# Nanobody design against a Streptosporangiales carrier domain

The target was a carrier domain-containing protein from Streptosporangiales.

Target sequence, possibly one domain of the protein: MAQPGSFTLDDLKEVMRACAGVTDSVDLDSDIADITFTDLGYDSLAVLEMAAKLQNHLGVVIPDDVAEQLPTPRALAEYVNVRLAA

Starting nanobody, numbered sequentially along the chain: EVQLVESGGGLVQPGGSLTLSCAASGFTLGPYVMAWYRQAPGKKRELVAGVFTSGITFYMDSVKGRFTISRDNAKNSVYLQMNSLRAEDTAVYYCAALQLGTRYRVYWGQGTLVTVSS

Computed backbone of the complex, before any changes:
Amino acid sequence: MAQPGSFTLDDLKEVMRACAGVTDSVDLDSDIADITFTDLGYDSLAVLEMAAKLQNHLGVVIPDDVAEQLPTPRALAEYVNVRLAA
Amino acid sequence: EVQLVESGGGLVQPGGSLTLSCAASGFTLGPYVMAWYRQAPGKKRELVAGVFTSGITFYMDSVKGRFTISRDNAKNSVYLQMNSLRAEDTAVYYCAALQLGTRYRVYWGQGTLVTVSS
Repeated sequence: MAQPGSFTLDDLKEVMRACAGVTDSVDLDSDIADITFTDLGYDSLAVLEMAAKLQNHLGVVIPDDVAEQLPTPRALAEYVNVRLAA
Repeated sequence: EVQLVESGGGLVQPGGSLTLSCAASGFTLGPYVMAWYRQAPGKKRELVAGVFTSGITFYMDSVKGRFTISRDNAKNSVYLQMNSLRAEDTAVYYCAALQLGTRYRVYWGQGTLVTVSS
């Protein structure tokens, strides 16, 4: 059972490594929390895949229109934790 | 010493408006995601709206277009403007502050009751 705040940026980085994106051109082990998904090499379909994996793993709801408005890894992780707090 | 205090709840007719306020004391709101939740009698608490640390806002479909969240870090406060209120908006509204990190931090307010009834 996931607790609010239990989903970390490191957890998100594991999901990002698993998604279709440009992983060889970006060092995901660096401080990427505030770099946009676009600048990290993830297009809108990759972000939606990322959100789908999170929904399946955590049992949270991330509507497509919300996922498309989350520009950075930090914003996505923040939203996941907001949903877990409900 | 550390608390969130909601205010602005009350009785309002359908179609009316209310502004909820959430004032933080004992900590600075800036590094926190701020969100409003609500809980109607006999129902689970549900997310209503939030504002990220960046200032970007998000809303659940049930309130989109009717509610507006805003934060004022200088006043250490968050607001929820509620317009076009409906009976199904009747609930206790809770303000919460959430911070990512190695240690989970969530602060909850005590809640403020909003009743929408003719």

All structures and changes in binding described here were predicted by computation, and none was measured.

## CDR1, CDR3 and the target helix around E78

The first variant made the swap G30S in CDR1, where the glycine had no lasting contact with the target. Predicted binding was unchanged. The serine found no partner either, which probably explains the result, and the starting design remained the current lead.

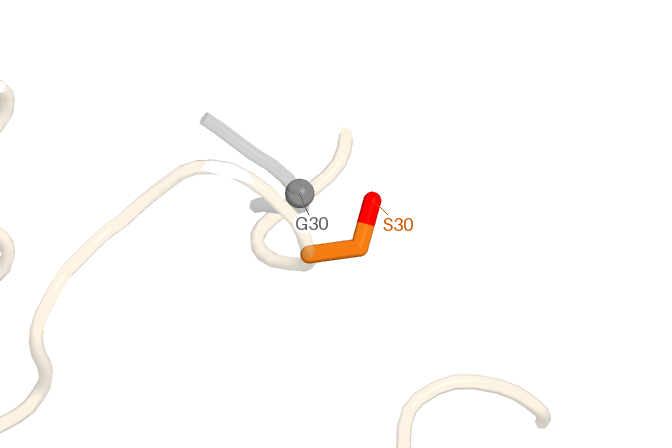
G30S, with the old side chain gray and the new one orange; target residues, blue in close-ups, are too distant to be drawn here. In every panel, a dashed line is a polar contact in that particular model; the discussion ignores those that don't recur across predictions.

V33W+F58R+L100M replaced three hydrophobic binder residues: V33 lay against target E78 and V82, F58 against target Y79 and V82, and L100 against target A77, E78 and N81. The combination was computed to be strongly unfavorable. The complex could not be modelled with confidence, so there were no new contacts to inspect. A crowded tryptophan or a charge on a hydrophobic patch could have been responsible.

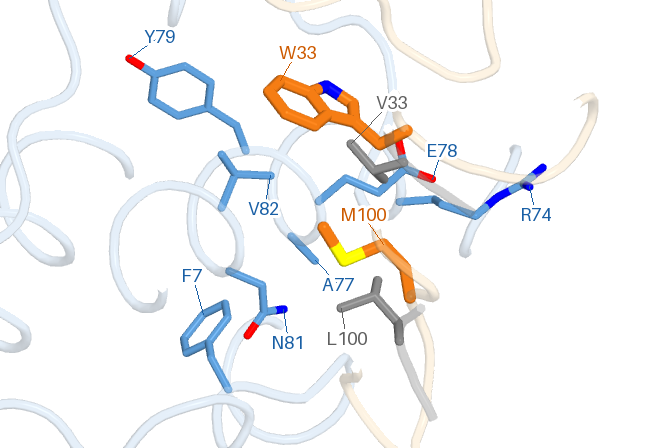
L100M and V33W, with target F7, R74, A77, E78, Y79, N81 and V82.

G30S+L100D+G101S combined the swap at noncontacting G30 with two in CDR3, where L100 rested on the target helix and G101 grazed target G5. This was predicted to be harmless, but brought no gain. D100 formed a salt bridge with target R74, and S101 brushed target F7, A77 and N81. The charge pair may have offset the lost leucine packing.

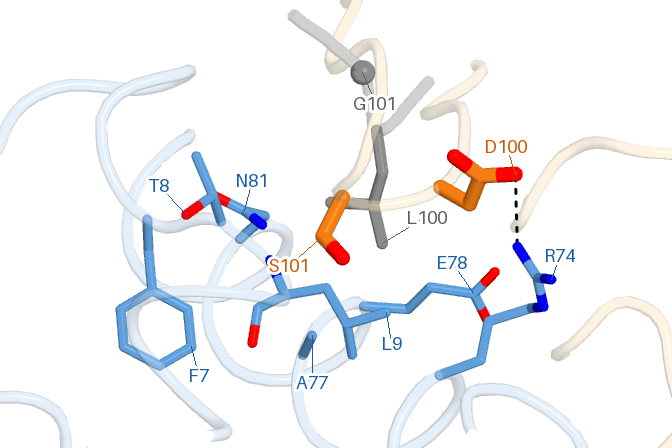
L100D and G101S, with target residues including F7, R74, A77 and N81.

L100R+R103T replaced the same leucine, on target A77, E78 and N81, along with a CDR3 arginine that had no stable partner. Predicted binding improved, and this became the current lead. R100 made a salt bridge with target E78 and lay against target R74 despite their like charges, while T103 only skimmed target G5 and T8. Binder L98 and Y104 also gained contact with E78. Closer engagement of that glutamate may have helped, though neither swap was tested alone.

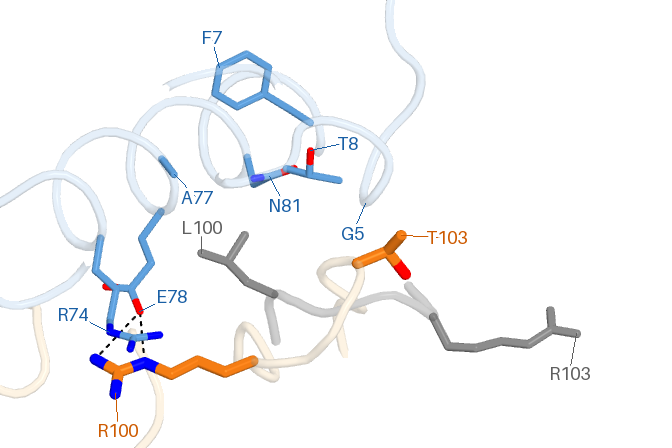
L100R and R103T, with target residues including G5, T8, R74 and E78.

## CDR2 against target A75 and E78

F52L exchanged a CDR2 ring that, in the current lead, touched target L70, A75 and Y79. The swap was computed to be favorable and was carried forward. L52 settled against target A75 and E78, binder T53 gained backbone and side-chain hydrogen bonds to E78, and binder V33 regained contact with target V82. The smaller, still hydrophobic leucine probably let the loop sit better on the helix.

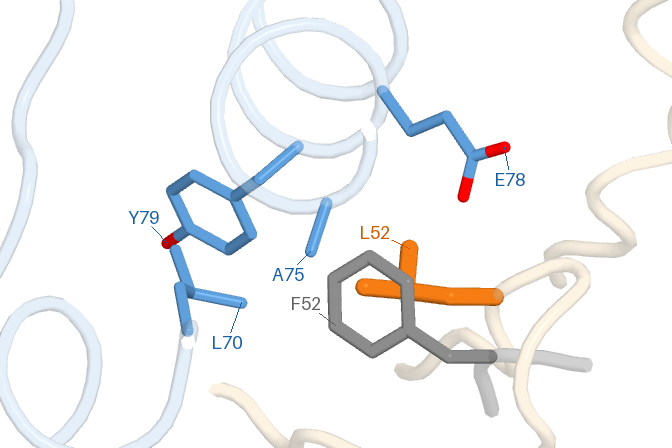
F52L, with target L70, A75, E78 and Y79.

T53S removed a methyl group from the threonine that both touched and hydrogen-bonded to target E78. Predicted binding stayed level, and the current lead kept T53. Serine gave up the packing but preserved the hydrogen bonds, suggesting that the methyl contributed little.

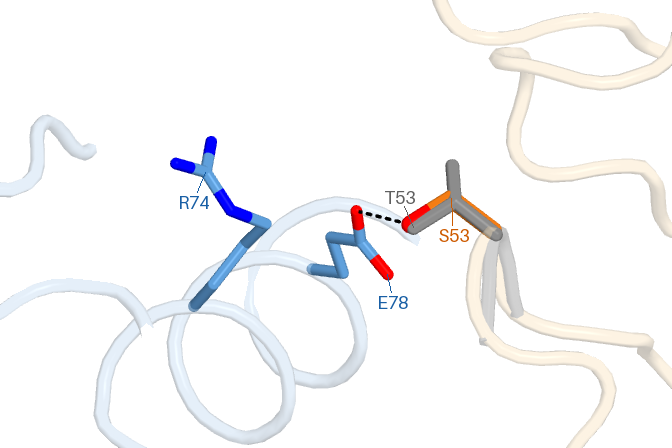
T53S, with target R74 and E78.

L52N+I56V altered the leucine on target A75 and E78 and the isoleucine on target P71. Predicted binding was sharply reduced. N52 hydrogen-bonded to target E78, but binder T53 lost its own bonds to that residue, and V56 only grazed target Q69, L70 and P71. The polar asparagine may have disrupted the arrangement around E78, although the shorter valine could share the blame.

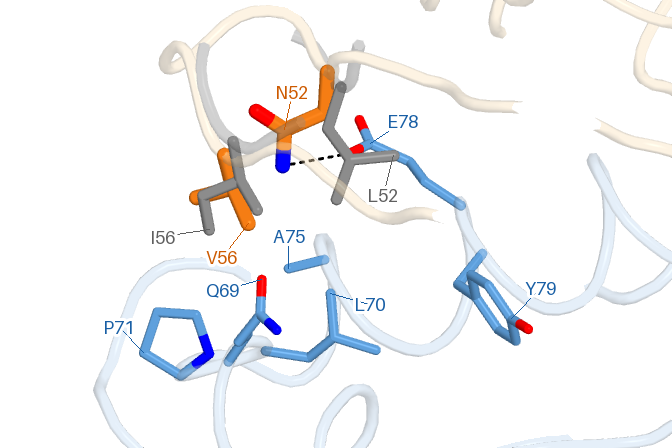
L52N and I56V, with target Q69, L70, P71, A75, E78 and Y79.

In L52V+T53V, valines replaced the leucine on target A75 and E78 and the threonine bonded to E78. The pair was predicted to be very harmful. V52 still reached E78 but not A75, and V53 hardly met E78 at all. Shorter reach and lost hydrogen bonding were the likely costs.

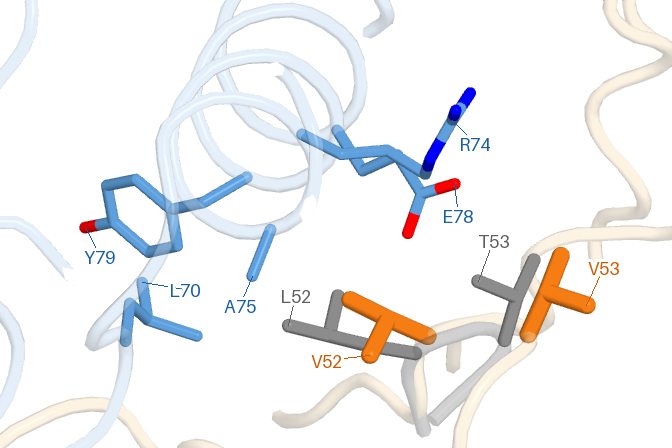
L52V and T53V, with target L70, R74, A75, E78 and Y79.

Y32F+L52Q+T53S changed the same CDR2 pair over target A75 and E78, plus a CDR1 tyrosine without a regular contact. It was computed to be highly unfavorable. F32 stayed out of contact, while Q52 kept the leucine's partners and added a hydrogen bond to the backbone of target A75. However, S53 came away from the target, and binder W108 left target A85. Since T53S alone was tolerated, glutamine may have unsettled the loop, but its effect was not isolated.

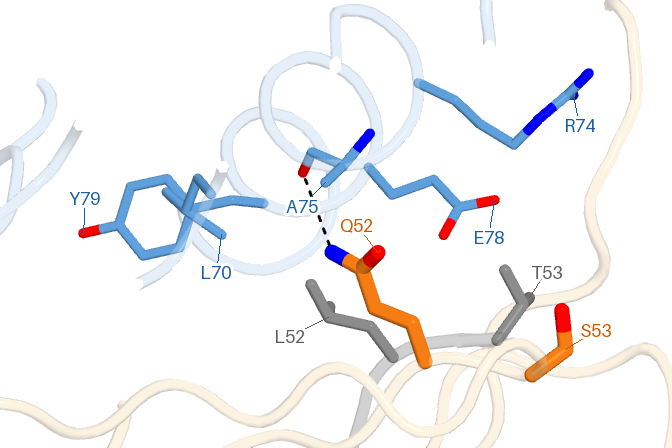
L52Q and T53S, with target L70, R74, A75, E78 and Y79.

## Around target N81, V82 and Q69

T53S+R100S changed two binder partners of target E78, the hydrogen-bonding threonine and the salt-bridging arginine. Predicted binding was essentially unchanged, and the variant was not kept. S53 retained the bonds to E78, while S100 hydrogen-bonded to target N81 and the backbone of target F7. Binder G101 also gained a backbone-to-backbone bond with target L9. These bonds plausibly compensated for the salt bridge.

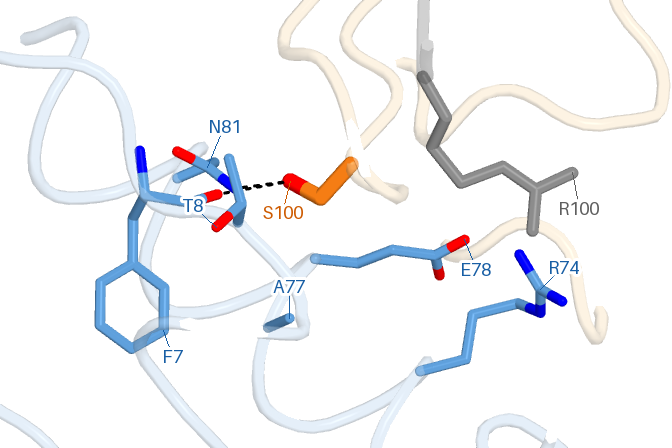
R100S, with target F7, T8, R74, A77, E78 and N81.

V33I+I56Y enlarged the valine on target E78 and V82 and the isoleucine on target P71. Together the swaps were predicted to be harmless, and the current lead stood. I33 touched only E78, while Y56 leaned on target Q69 and L70 and hydrogen-bonded to Q69. Gains and losses may have balanced.

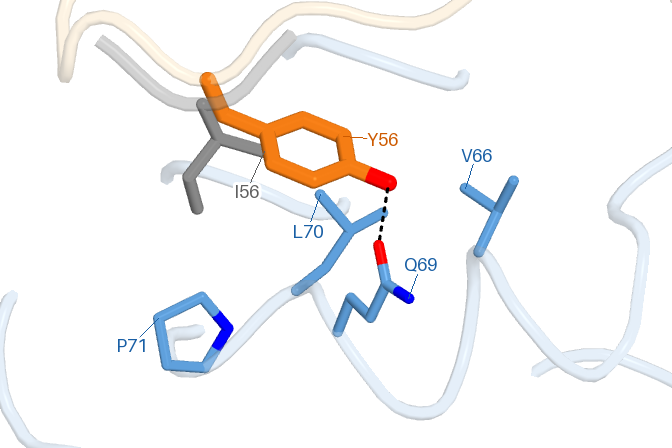
I56Y, with target V66, Q69, L70 and P71.

V33A+R100S+V106A shrank three binder side chains: V33 on target E78 and V82, R100 on target R74 and E78, and V106, which just reached target A85. The set was predicted to be helpful and became the current lead. A33 stayed on E78, S100 met target A77 and E78 and hydrogen-bonded to N81, and A106 had no stable contact.

Elsewhere, binder A35 reached target V82, binder L98 reached target A85, and binder Y104 bonded to the backbone of target G5, although binder K64 lost its salt bridge to target D65. Smaller side chains may have allowed a closer fit, but no single swap can be credited.

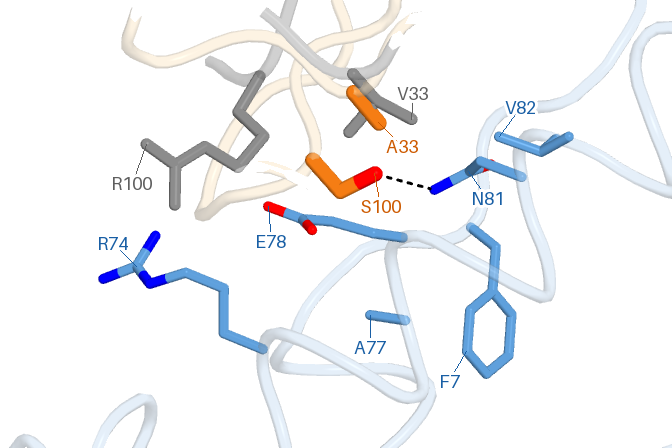
R100S and V33A, with target F7, R74, A77, E78, N81 and V82.

## The tips of CDR2 and CDR3

S54G removed a CDR2 side chain with no consistent target contact. Predicted binding did not shift, and the serine was retained. Glycine was likewise out of contact, so the position probably mattered little to the interface.

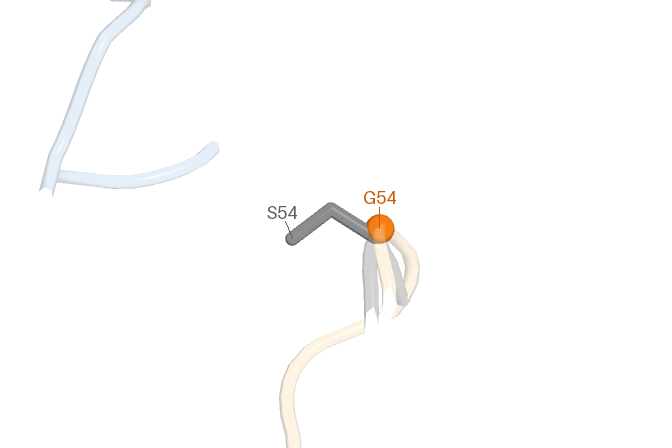
S54G, with no target residue near enough to be drawn.

T53S was then applied to the current lead, whose threonine still touched and hydrogen-bonded to target E78. The swap was computed to be neutral and was not adopted. Serine preserved the bonds, apparently all that was needed here. A new bond from binder S100 to the backbone of target A77 brought no evident benefit.

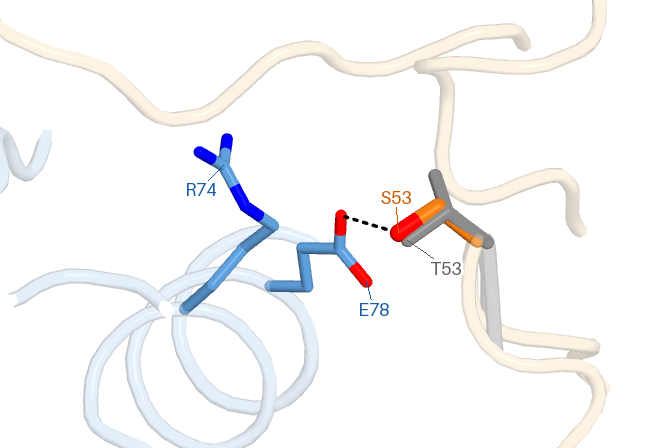
T53S, beside target R74 and E78.

T53S+T102S trimmed the threonine on target E78 and a CDR3 threonine that brushed target T8. This left predicted binding unchanged and the current lead in place. Both serines behaved much like the threonines, which probably explains the tolerance, although binder Y104 lost its hydrogen bond to target G5.

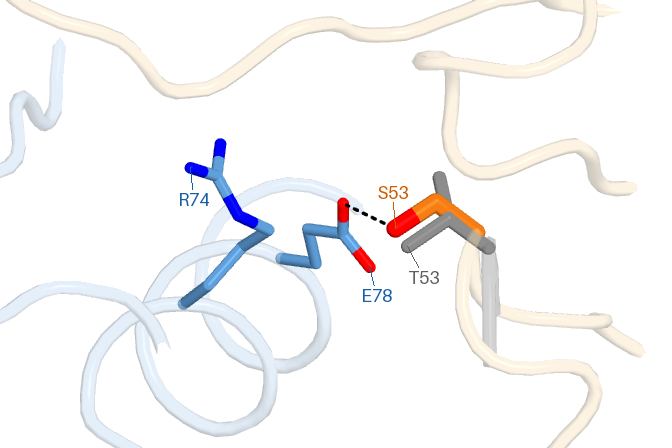
T53S, shown with target R74 and E78.

## The CDR2 strand and the center of the interface

T53V+I56G took away the hydroxyl bonded to target E78 and an isoleucine side chain that by then lay on target Q69. Predicted binding was reduced. V53 kept its packing and backbone bond to E78 but could not make the side-chain bond, and G56 scarcely reached Q69. Binder L98 also left target V82 and A85. These losses apparently outweighed gains such as a backbone bond from binder T57 to target Q69.

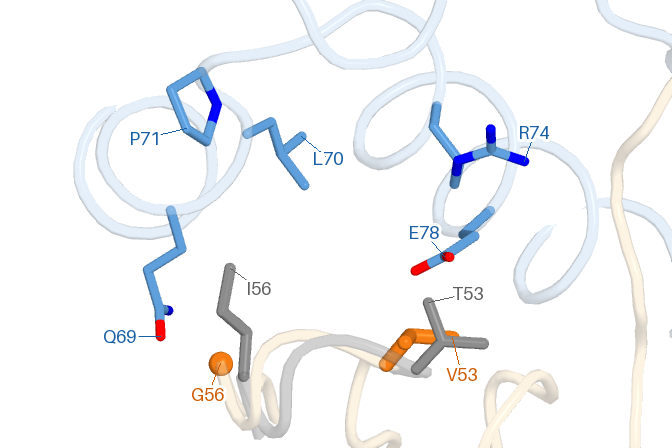
T53V and I56G, with target Q69, L70, P71, R74 and E78.

T53A+F58S+G101L changed the threonine on target E78, the phenylalanine on target Y79 and V82, and the glycine whose backbone bonded to that of target L9. The variant was computed to be strongly unfavorable. A53 kept only its backbone bond, and S58 made just a glancing contact with Y79. L101 preserved the L9 bond and added contact with target R74. The missing ring and threonine hydroxyl therefore seemed the likelier causes.

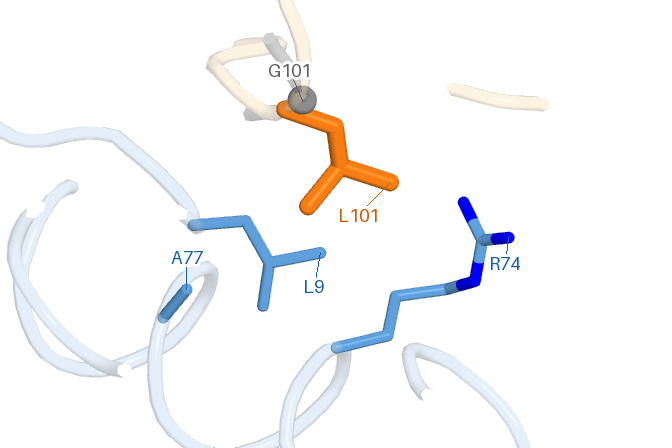
G101L, with target L9, R74 and A77.

A33E+T57S replaced the alanine against target E78 and a threonine that skimmed target Q69. Predicted binding was greatly reduced. E33 touched target E78 and V82, placing its negative charge beside that of E78, while S57 skimmed Q69 as before. Repulsion between the glutamates was the most plausible explanation, though A33E was not tested alone.

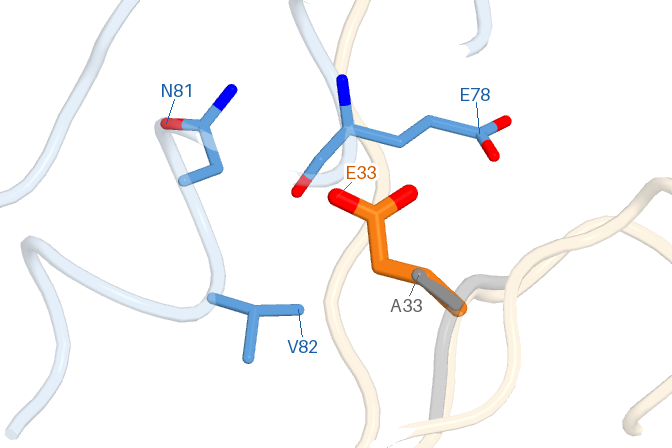
A33E, with target E78, N81 and V82.

## The whole interface

The best design came from L100R+R103T, then F52L, then V33A+R100S+V106A. It differed from the start by V33A+F52L+L100S+R103T+V106A. Its predicted binding was greatly improved, and its interface was modelled with confidence.

Final sequence: EVQLVESGGGLVQPGGSLTLSCAASGFTLGPYAMAWYRQAPGKKRELVAGVLTSGITFYMDSVKGRFTISRDNAKNSVYLQMNSLRAEDTAVYYCAALQSGTTYRAYWGQGTLVTVSS

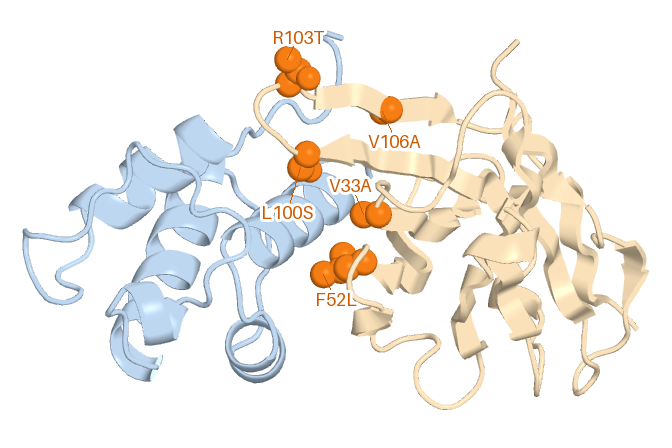
The final complex, with the target pale blue, the binder pale orange and side chains that differ from the start as orange spheres.

The predictions favored a binder fitted closely to the target helix bearing A75, E78, N81, V82 and A85. Around target E78, they preferred leucine to phenylalanine at binder position 52, next to a hydroxyl-bearing threonine or serine at 53. Small residues at binder positions 33, 100 and 106 were favored as a set, although 100 accepted varied chemistry. Binder position 56 tolerated tyrosine as well as isoleucine.

The rest of the modelled interface relied on binder F58 over target Y79 and V82, with binder A35, Y37, L47, L98 and W108 supplying hydrophobic packing around target V82 and A85. Binder Y37, R45, G101 and Y104 hydrogen-bonded to the target backbone. Of this group, only F58 and G101 were ever varied.

The predictions argued against variants with asparagine, glutamine or valine at binder position 52, no hydroxyl at 53, a shortened side chain at 56, no aromatic ring at 58, or tryptophan or glutamate at 33. Each of these warnings came from combined swaps. Overall, the favored designs kept hydrophobic cover on target V82 and met target E78 with hydrogen bonds, without setting another negative charge against it.